# Mutating a minibinder against phenylalanyl-tRNA synthetase subunit beta

Target, from Flavobacteriales phenylalanyl-tRNA synthetase subunit beta: MDNYSKNISVLEKKLILLLNKLKENHLELNKMSIRINDYKQNELELKNKFIKIKNENNSLKIANNLLGNSESKIYTKRKINKIINEIDKCINSLSEIKEK

Starting minibinder: DDDEALREELAEILNAFQSLSQRIQQRKEDGDYDEDSIDEDKAELREIKRNLKIHVDRAFDGDDDGEDLEEEAEAVDDE

Here is the predicted structure of the unmutated complex.
Amino acid sequence: MDNYSKNISVLEKKLILLLNKLKENHLELNKMSIRINDYKQNELELKNKFIKIKNENNSLKIANNLLGNSESKIYTKRKINKIINEIDKCINSLSEIKEK
Amino acid sequence: DDDEALREELAEILNAFQSLSQRIQQRKEDGDYDEDSIDEDKAELREIKRNLKIHVDRAFDGDDDGEDLEEEAEAVDDE
Repeated sequence: MDNYSKNISVLEKKLILLLNKLKENHLELNKMSIRINDYKQNELELKNKFIKIKNENNSLKIANNLLGNSESKIYTKRKINKIINEIDKCINSLSEIKEK
Repeated sequence: DDDEALREELAEILNAFQSLSQRIQQRKEDGDYDEDSIDEDKAELREIKRNLKIHVDRAFDGDDDGEDLEEEAEAVDDE
């Protein structure tokens, strides 16, 4: 009787099924990886849009203070000097990253 | 009018700084911040700082002498 031949046929079918499941899992992982990258791109885009709108709002506020009285101009100058200090801090932070 | 032009220039400089700061923060978090990109970002930060200083000097120098500008009206339009 062909008992070994039947068992081998069953094992071959199971192996093919496992290989197909492995292929499907690999494709799903690739699909998820692409989707994660797309989400990162969308998040960055939304973040950039939010920052642009916020900066435009702040810039309009500063500009209105420039058109105002002397106290508004002093406040604006002080705020700009604070931003200059923040730029210097950022430059120093980048220099620390470059350490050997 | 002149103030409006100064306002727009300041807005552009501030927007550039905020966008660059966001890019720098993202690169720090991603961990793929190479030395050439760091040098480029530092150069951009220094340029933004320079532009801000120029803008402040232009915006506040005119406050002391704003009344003297009326006499610069040209005397003649006749060809």

All structures and binding effects here come from computation, not measurement.

## The ends of the interface

The first step mutates the starting binder, our initial incumbent, with K28W and L45V. In helix 1, K28 hydrogen-bonds to target S93 and packs on I97; in helix 2, L45 rests on target I87, C90 and I91. Relative to the incumbent, the pair seems to disfavor complex formation and is dropped. No reliable pose emerges, so neither the bulky tryptophan nor the shorter valine can be singled out.

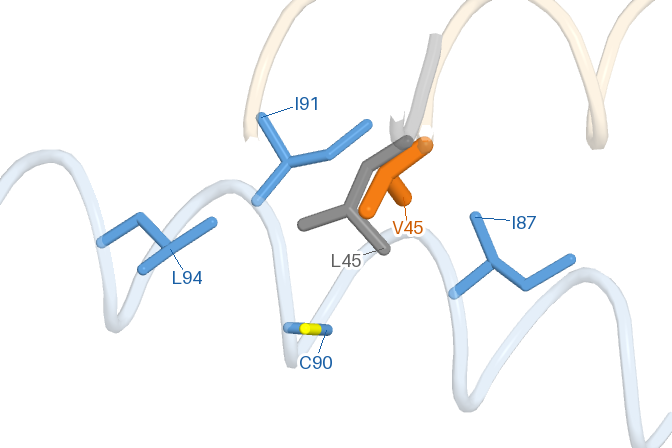
L45V beside target I87, C90, I91 and L94, with the old side chain gray, the new one orange and target residues blue. Dashes in these pictures mark polar contacts in a single prediction; the description keeps to bonds found in a majority of the models.

Next come K28M, at the same S93 and I97 site, and E35Q, where helix 2 forms a salt bridge with target K98. Afterward, predicted affinity is about the same, and the incumbent stays. M28 still touches target I97 and Q35 still touches K98, suggesting that the lost polar bonds matter little.

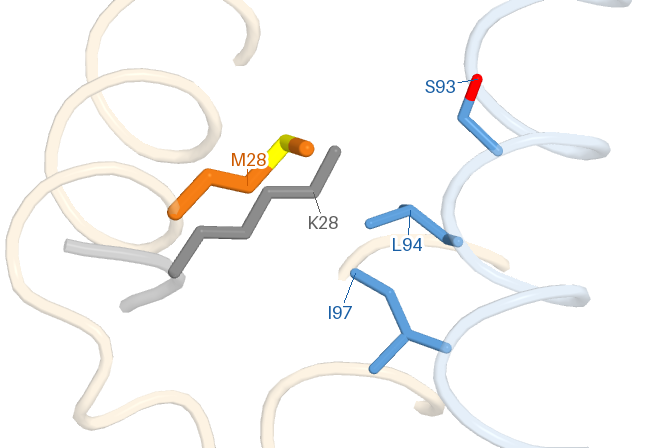
K28M beside target S93, L94 and I97.

D39L replaces helix 2's other salt bridge to target K98, while F60Y alters a ring lying on target L66, K73 and K77. Carrying both, the binder is expected to attach about as firmly, so neither is kept. L39 finds no steady partner, and Y60 trades target L66 for T76, perhaps an even exchange.

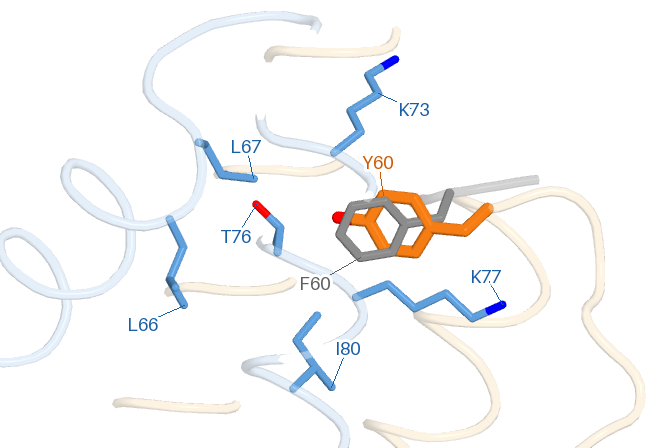
F60Y among target L66, K73, T76 and K77.

Q22T changes a helix 1 residue with no lasting target contact, and D63W removes a loop's salt bridge to target K73. The predicted verdict is an equivalent binder, and the incumbent remains. Neither new residue engages the target, so this bridge also looks dispensable.

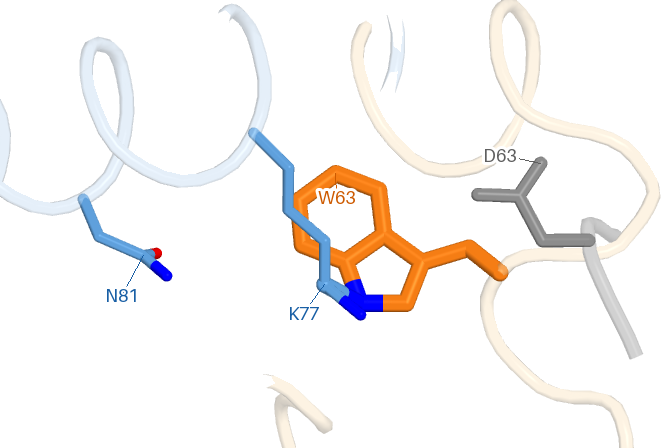
D63W near target K77 and N81, with the old binder laid onto the new pose.

## Around target I80 and I84

The next step pairs L10F in helix 1 with V56T in helix 2. L10 touches target I62 and I80, and V56 touches target K77 and I80. The mutations seem to leave complex formation essentially unaffected and are set aside. F10 shifts to target A63 and L66, while the more polar T56 only grazes I80; gains and losses may cancel.

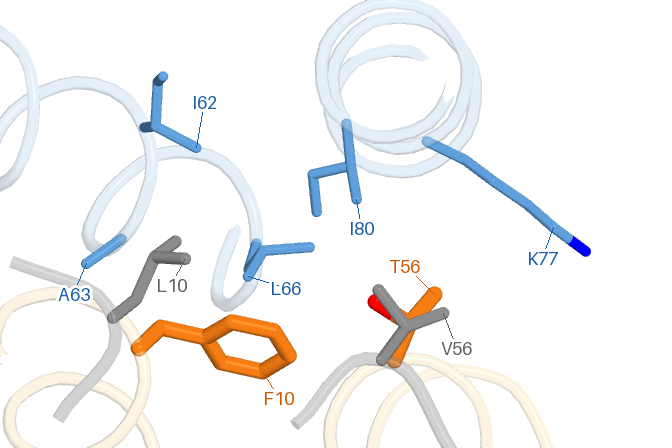
L10F and V56T beside target I62, A63, L66, K77 and I80.

K28A shortens the side chain at target S93 and I97, and L52N replaces a helix 2 leucine on target I80 and I84. Predicted affinity is much lower, and both are discarded. The pose is uncertain, but a polar amide between two isoleucines is plausibly costly, and alanine may fall short of I97.

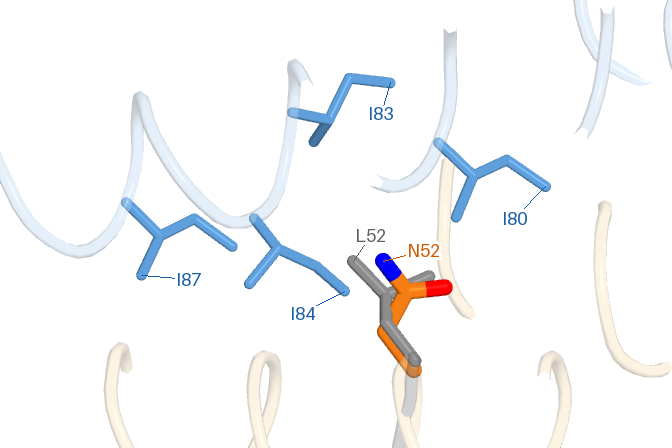
L52N facing target I80, I83, I84 and I87.

D3I changes a helix 1 contact with target L67. It comes with K49L in helix 2, where the lysine lies along target I84 and I87 and forms a salt bridge with D88. This binder is predicted to attach less firmly and is dropped. No dependable pose explains why, though leucine cannot reproduce lysine's combination of a greasy stem and a charged tip.

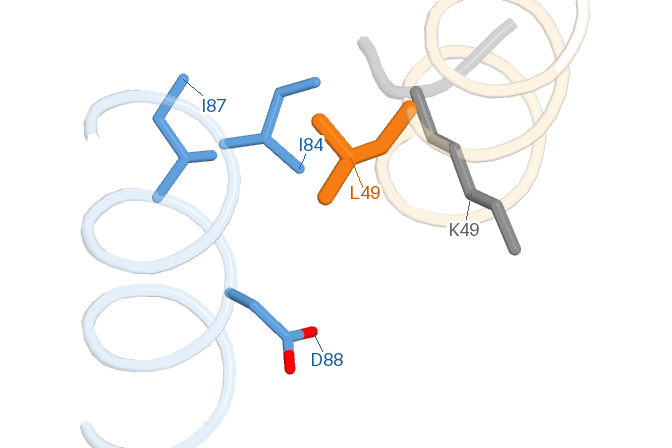
K49L beside target I84, I87 and D88.

K28S and K49P revisit the binder lysines that bond to target S93 and D88. The computed verdict is a severely impaired binder, so the incumbent stands. The model cannot place it with confidence. Proline probably distorts helix 2 besides removing the salt bridge, although the small serine may share the blame.

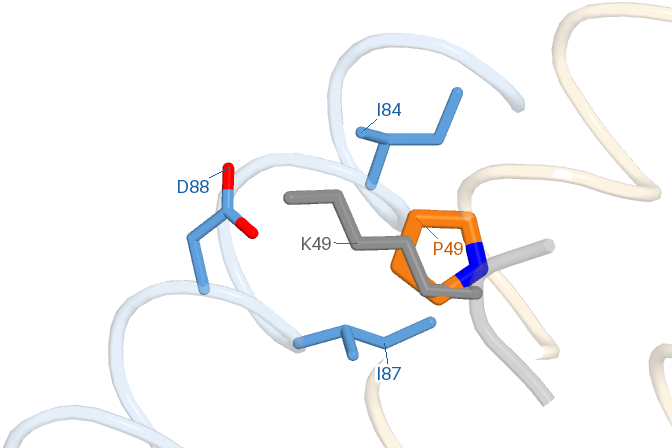
K49P beside target I84, I87 and D88.

H55F and V56L alter neighbors in helix 2. H55 has no steady target contact, while V56 sits on target K77 and I80. Relative to the incumbent, the pair seems to favor complex formation, and it is carried forward. F55 reaches target I80 and L56 keeps both contacts, so larger nonpolar side chains likely cover this patch better. Elsewhere, binder Q18 gains a hydrogen bond to target S59, and binder I48 meets target I87.

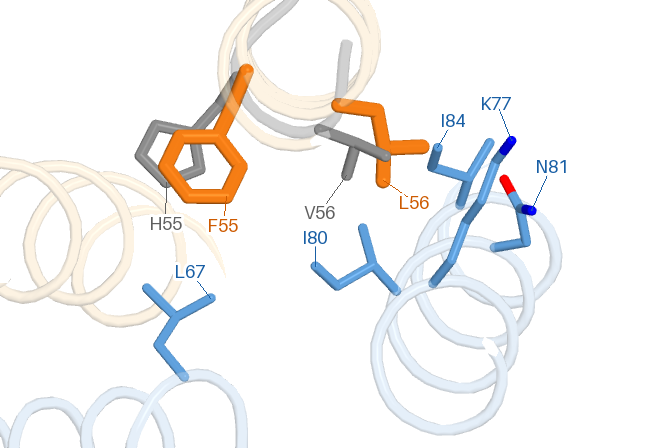
V56L and H55F near target K77, I80, N81 and I84.

## Along binder helix 1

Q18N shortens the amide that touches target N55 and bonds to S59, while K28I replaces the lysine at target S93 and I97. Predicted affinity is higher, making this the incumbent. N18 keeps both partners, I28 retains only I97, and binder L52 adds target I83. Isoleucine may suit the nonpolar I97, but methionine there brought no evident gain, and the credit cannot be divided.

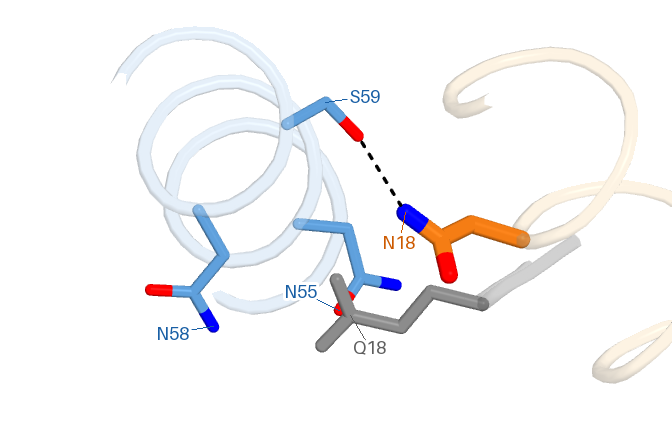
Q18N beside target N55, N58 and S59.

I24A trims a side chain resting on target C90 and L94, and D78A changes a helix 3 residue with no steady target partner. With both, the binder is expected to attach less firmly, so they are rejected. Neither alanine holds a contact, and binder N18 loses its bond to target S59. Uncovering C90 and L94 is the likeliest cause.

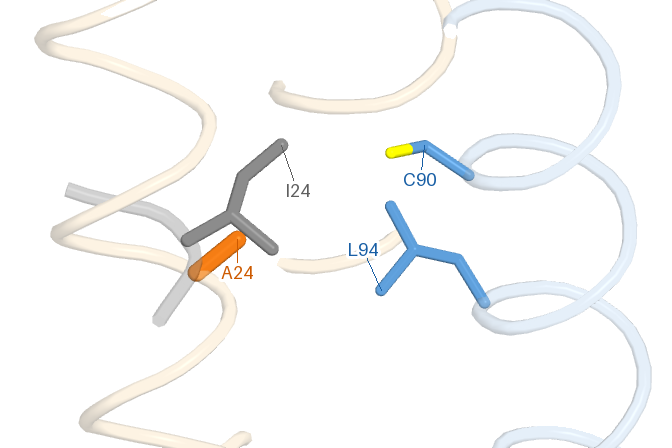
I24A facing target C90 and L94.

R7V, A11L, K42M and V76W arrive together. R7 touches target A63, N64 and L67, hydrogen-bonding to N64, and A11 grazes target S59, L60 and A63. In helix 2, K42 lies on target L94 and bonds to S95; in helix 3, V76 brushes target K89. The predicted verdict is an improved binder, and all four enter the incumbent. V7 packs on target A63, L66 and L67, L11 settles onto S59, L60 and A63, M42 keeps L94, and W76 has no steady partner. Leucine filling space that alanine left open is a plausible, unisolated explanation.

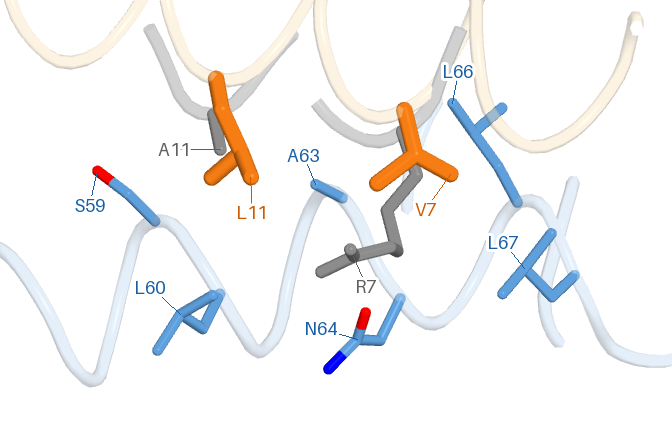
R7V and A11L along target S59, L60, A63, N64, L66 and L67.

## The rim and the contacts beside it

In helix 2, D39I removes the salt bridge to target K98, and I48V shortens a side chain on target I87. Complex formation seems largely unaffected, and neither is retained. I39 packs against K98 and V48 still reaches I87, so nonpolar contact may be enough at both sites.

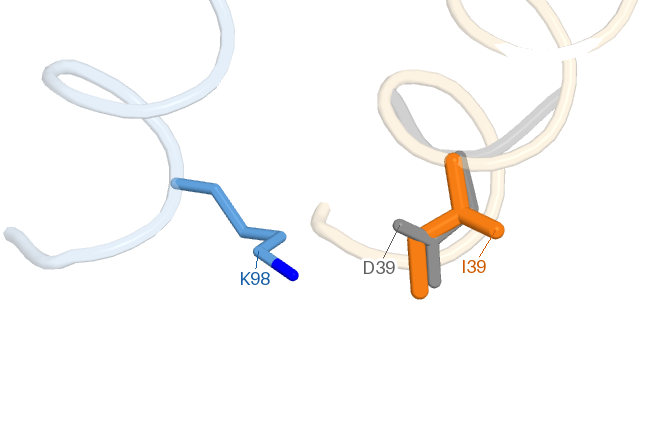
D39I beside target K98.

D68A and W76V change helix 3 residues that have no lasting contact with the target. Predicted affinity is about the same, so the incumbent keeps D68 and W76. The replacements are equally unengaged, suggesting that the tryptophan contributed little to the earlier gain.

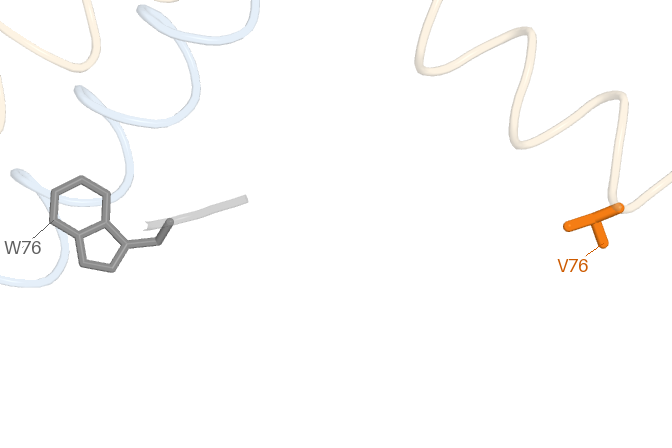
W76V, with the old binder laid onto the new pose and no target residue close enough to draw.

In helix 1, V7R restores arginine where valine touches target A63, L66 and L67, and F17Y adds a hydroxyl to a ring on target I83 and I87. The binder is predicted to attach more firmly and becomes the incumbent. R7 regains its hydrogen bond to target N64, while Y17 keeps its packing and bonds to target E86. Either bond may help, and R7V may have been only a passenger earlier.

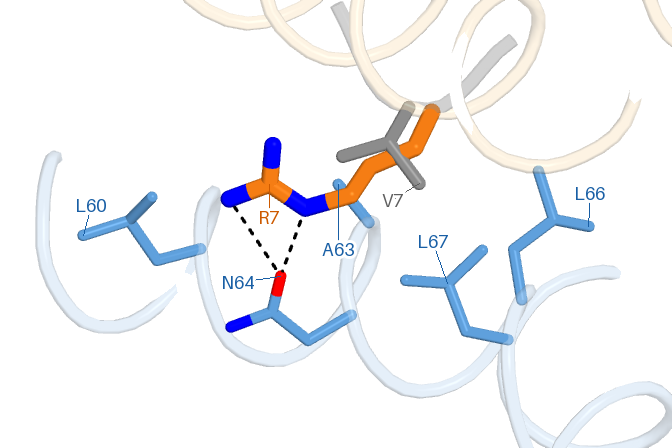
V7R beside target A63, N64, L66 and L67.

L14W enlarges a helix 1 residue on target S59 and I62, while R46S shortens a helix 2 residue on target I91. The computed verdict is a greatly impaired binder, and both are dropped. W14 turns to target N58 and I83, and S46 scarcely reaches I91. Binder R7 loses its bond to target N64 and binder L11 leaves L60, suggesting that the large ring displaces helix 1.

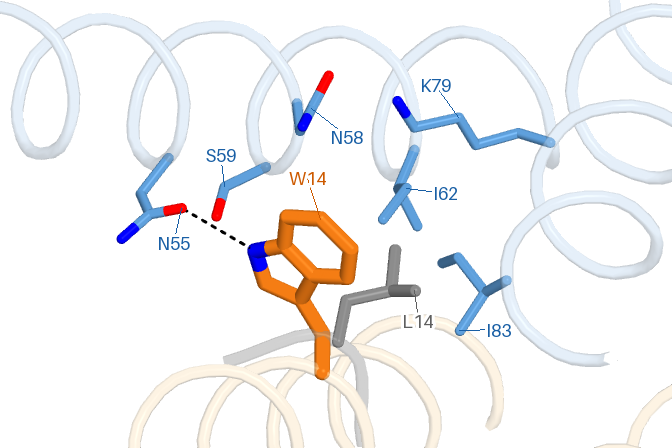
L14W among target N58, S59, I62 and I83.

N15Q lengthens a helix 1 residue that skims target S59, and F60E replaces the ring on target L66, K73 and K77. The pair seems to leave complex formation about unchanged, so the incumbent stays. Q15 hydrogen-bonds to target E56 and E60 forms a salt bridge with K77, perhaps offsetting the lost packing.

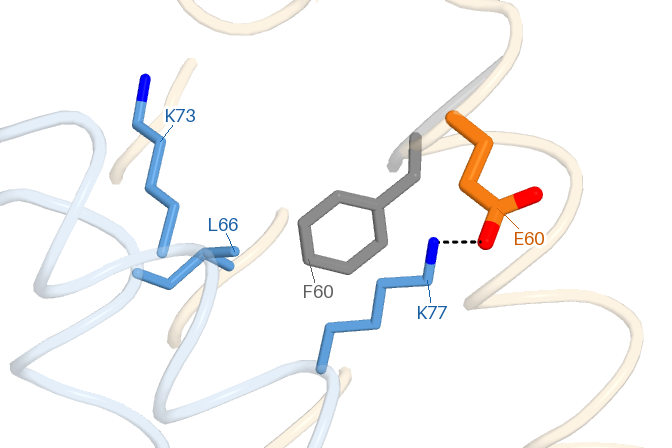
F60E beside target L66, K73 and K77.

## What the predictions favor

The best design carries A11L, F17Y, Q18N, K28I, K42M, H55F, V56L and V76W. It has a confidently modelled interface and is predicted to bind far better than the start.

Final sequence: DDDEALREELLEILNAYNSLSQRIQQRIEDGDYDEDSIDEDMAELREIKRNLKIFLDRAFDGDDDGEDLEEEAEAWDDE

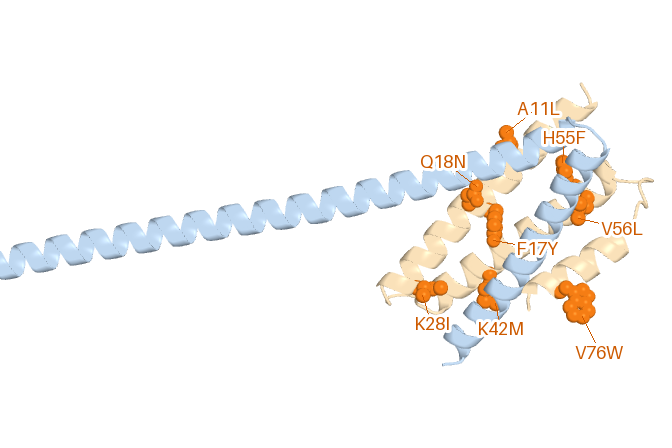
The final complex, with the target pale blue, the binder pale orange and side chains that differ from the start as orange spheres.

The predictions favor continuous nonpolar cover of the target's helical surface, though every mutation was tested in company. Binder L11 and L14 cover target S59 to A63; L52, F55 and L56 surround target I80; L45 spans target I87 to I91; and I24, I28 and M42 cover target C90, L94 and I97.

The favored polar groups sit beside that packing: binder R7 with target N64, Y17 with E86, N18 with S59, and K49 with D88. Individual salt bridges to target K73 and K98 appear optional, binder position 60 accepts a ring or a glutamate, and the helix 3 positions tried seem to matter little.

The changes to avoid are those found in variants predicted to bind worse: shrinking binder positions 24, 28, 45 or 46, putting a polar residue at 52, placing tryptophan at 14 or 28, and replacing K49, especially with proline.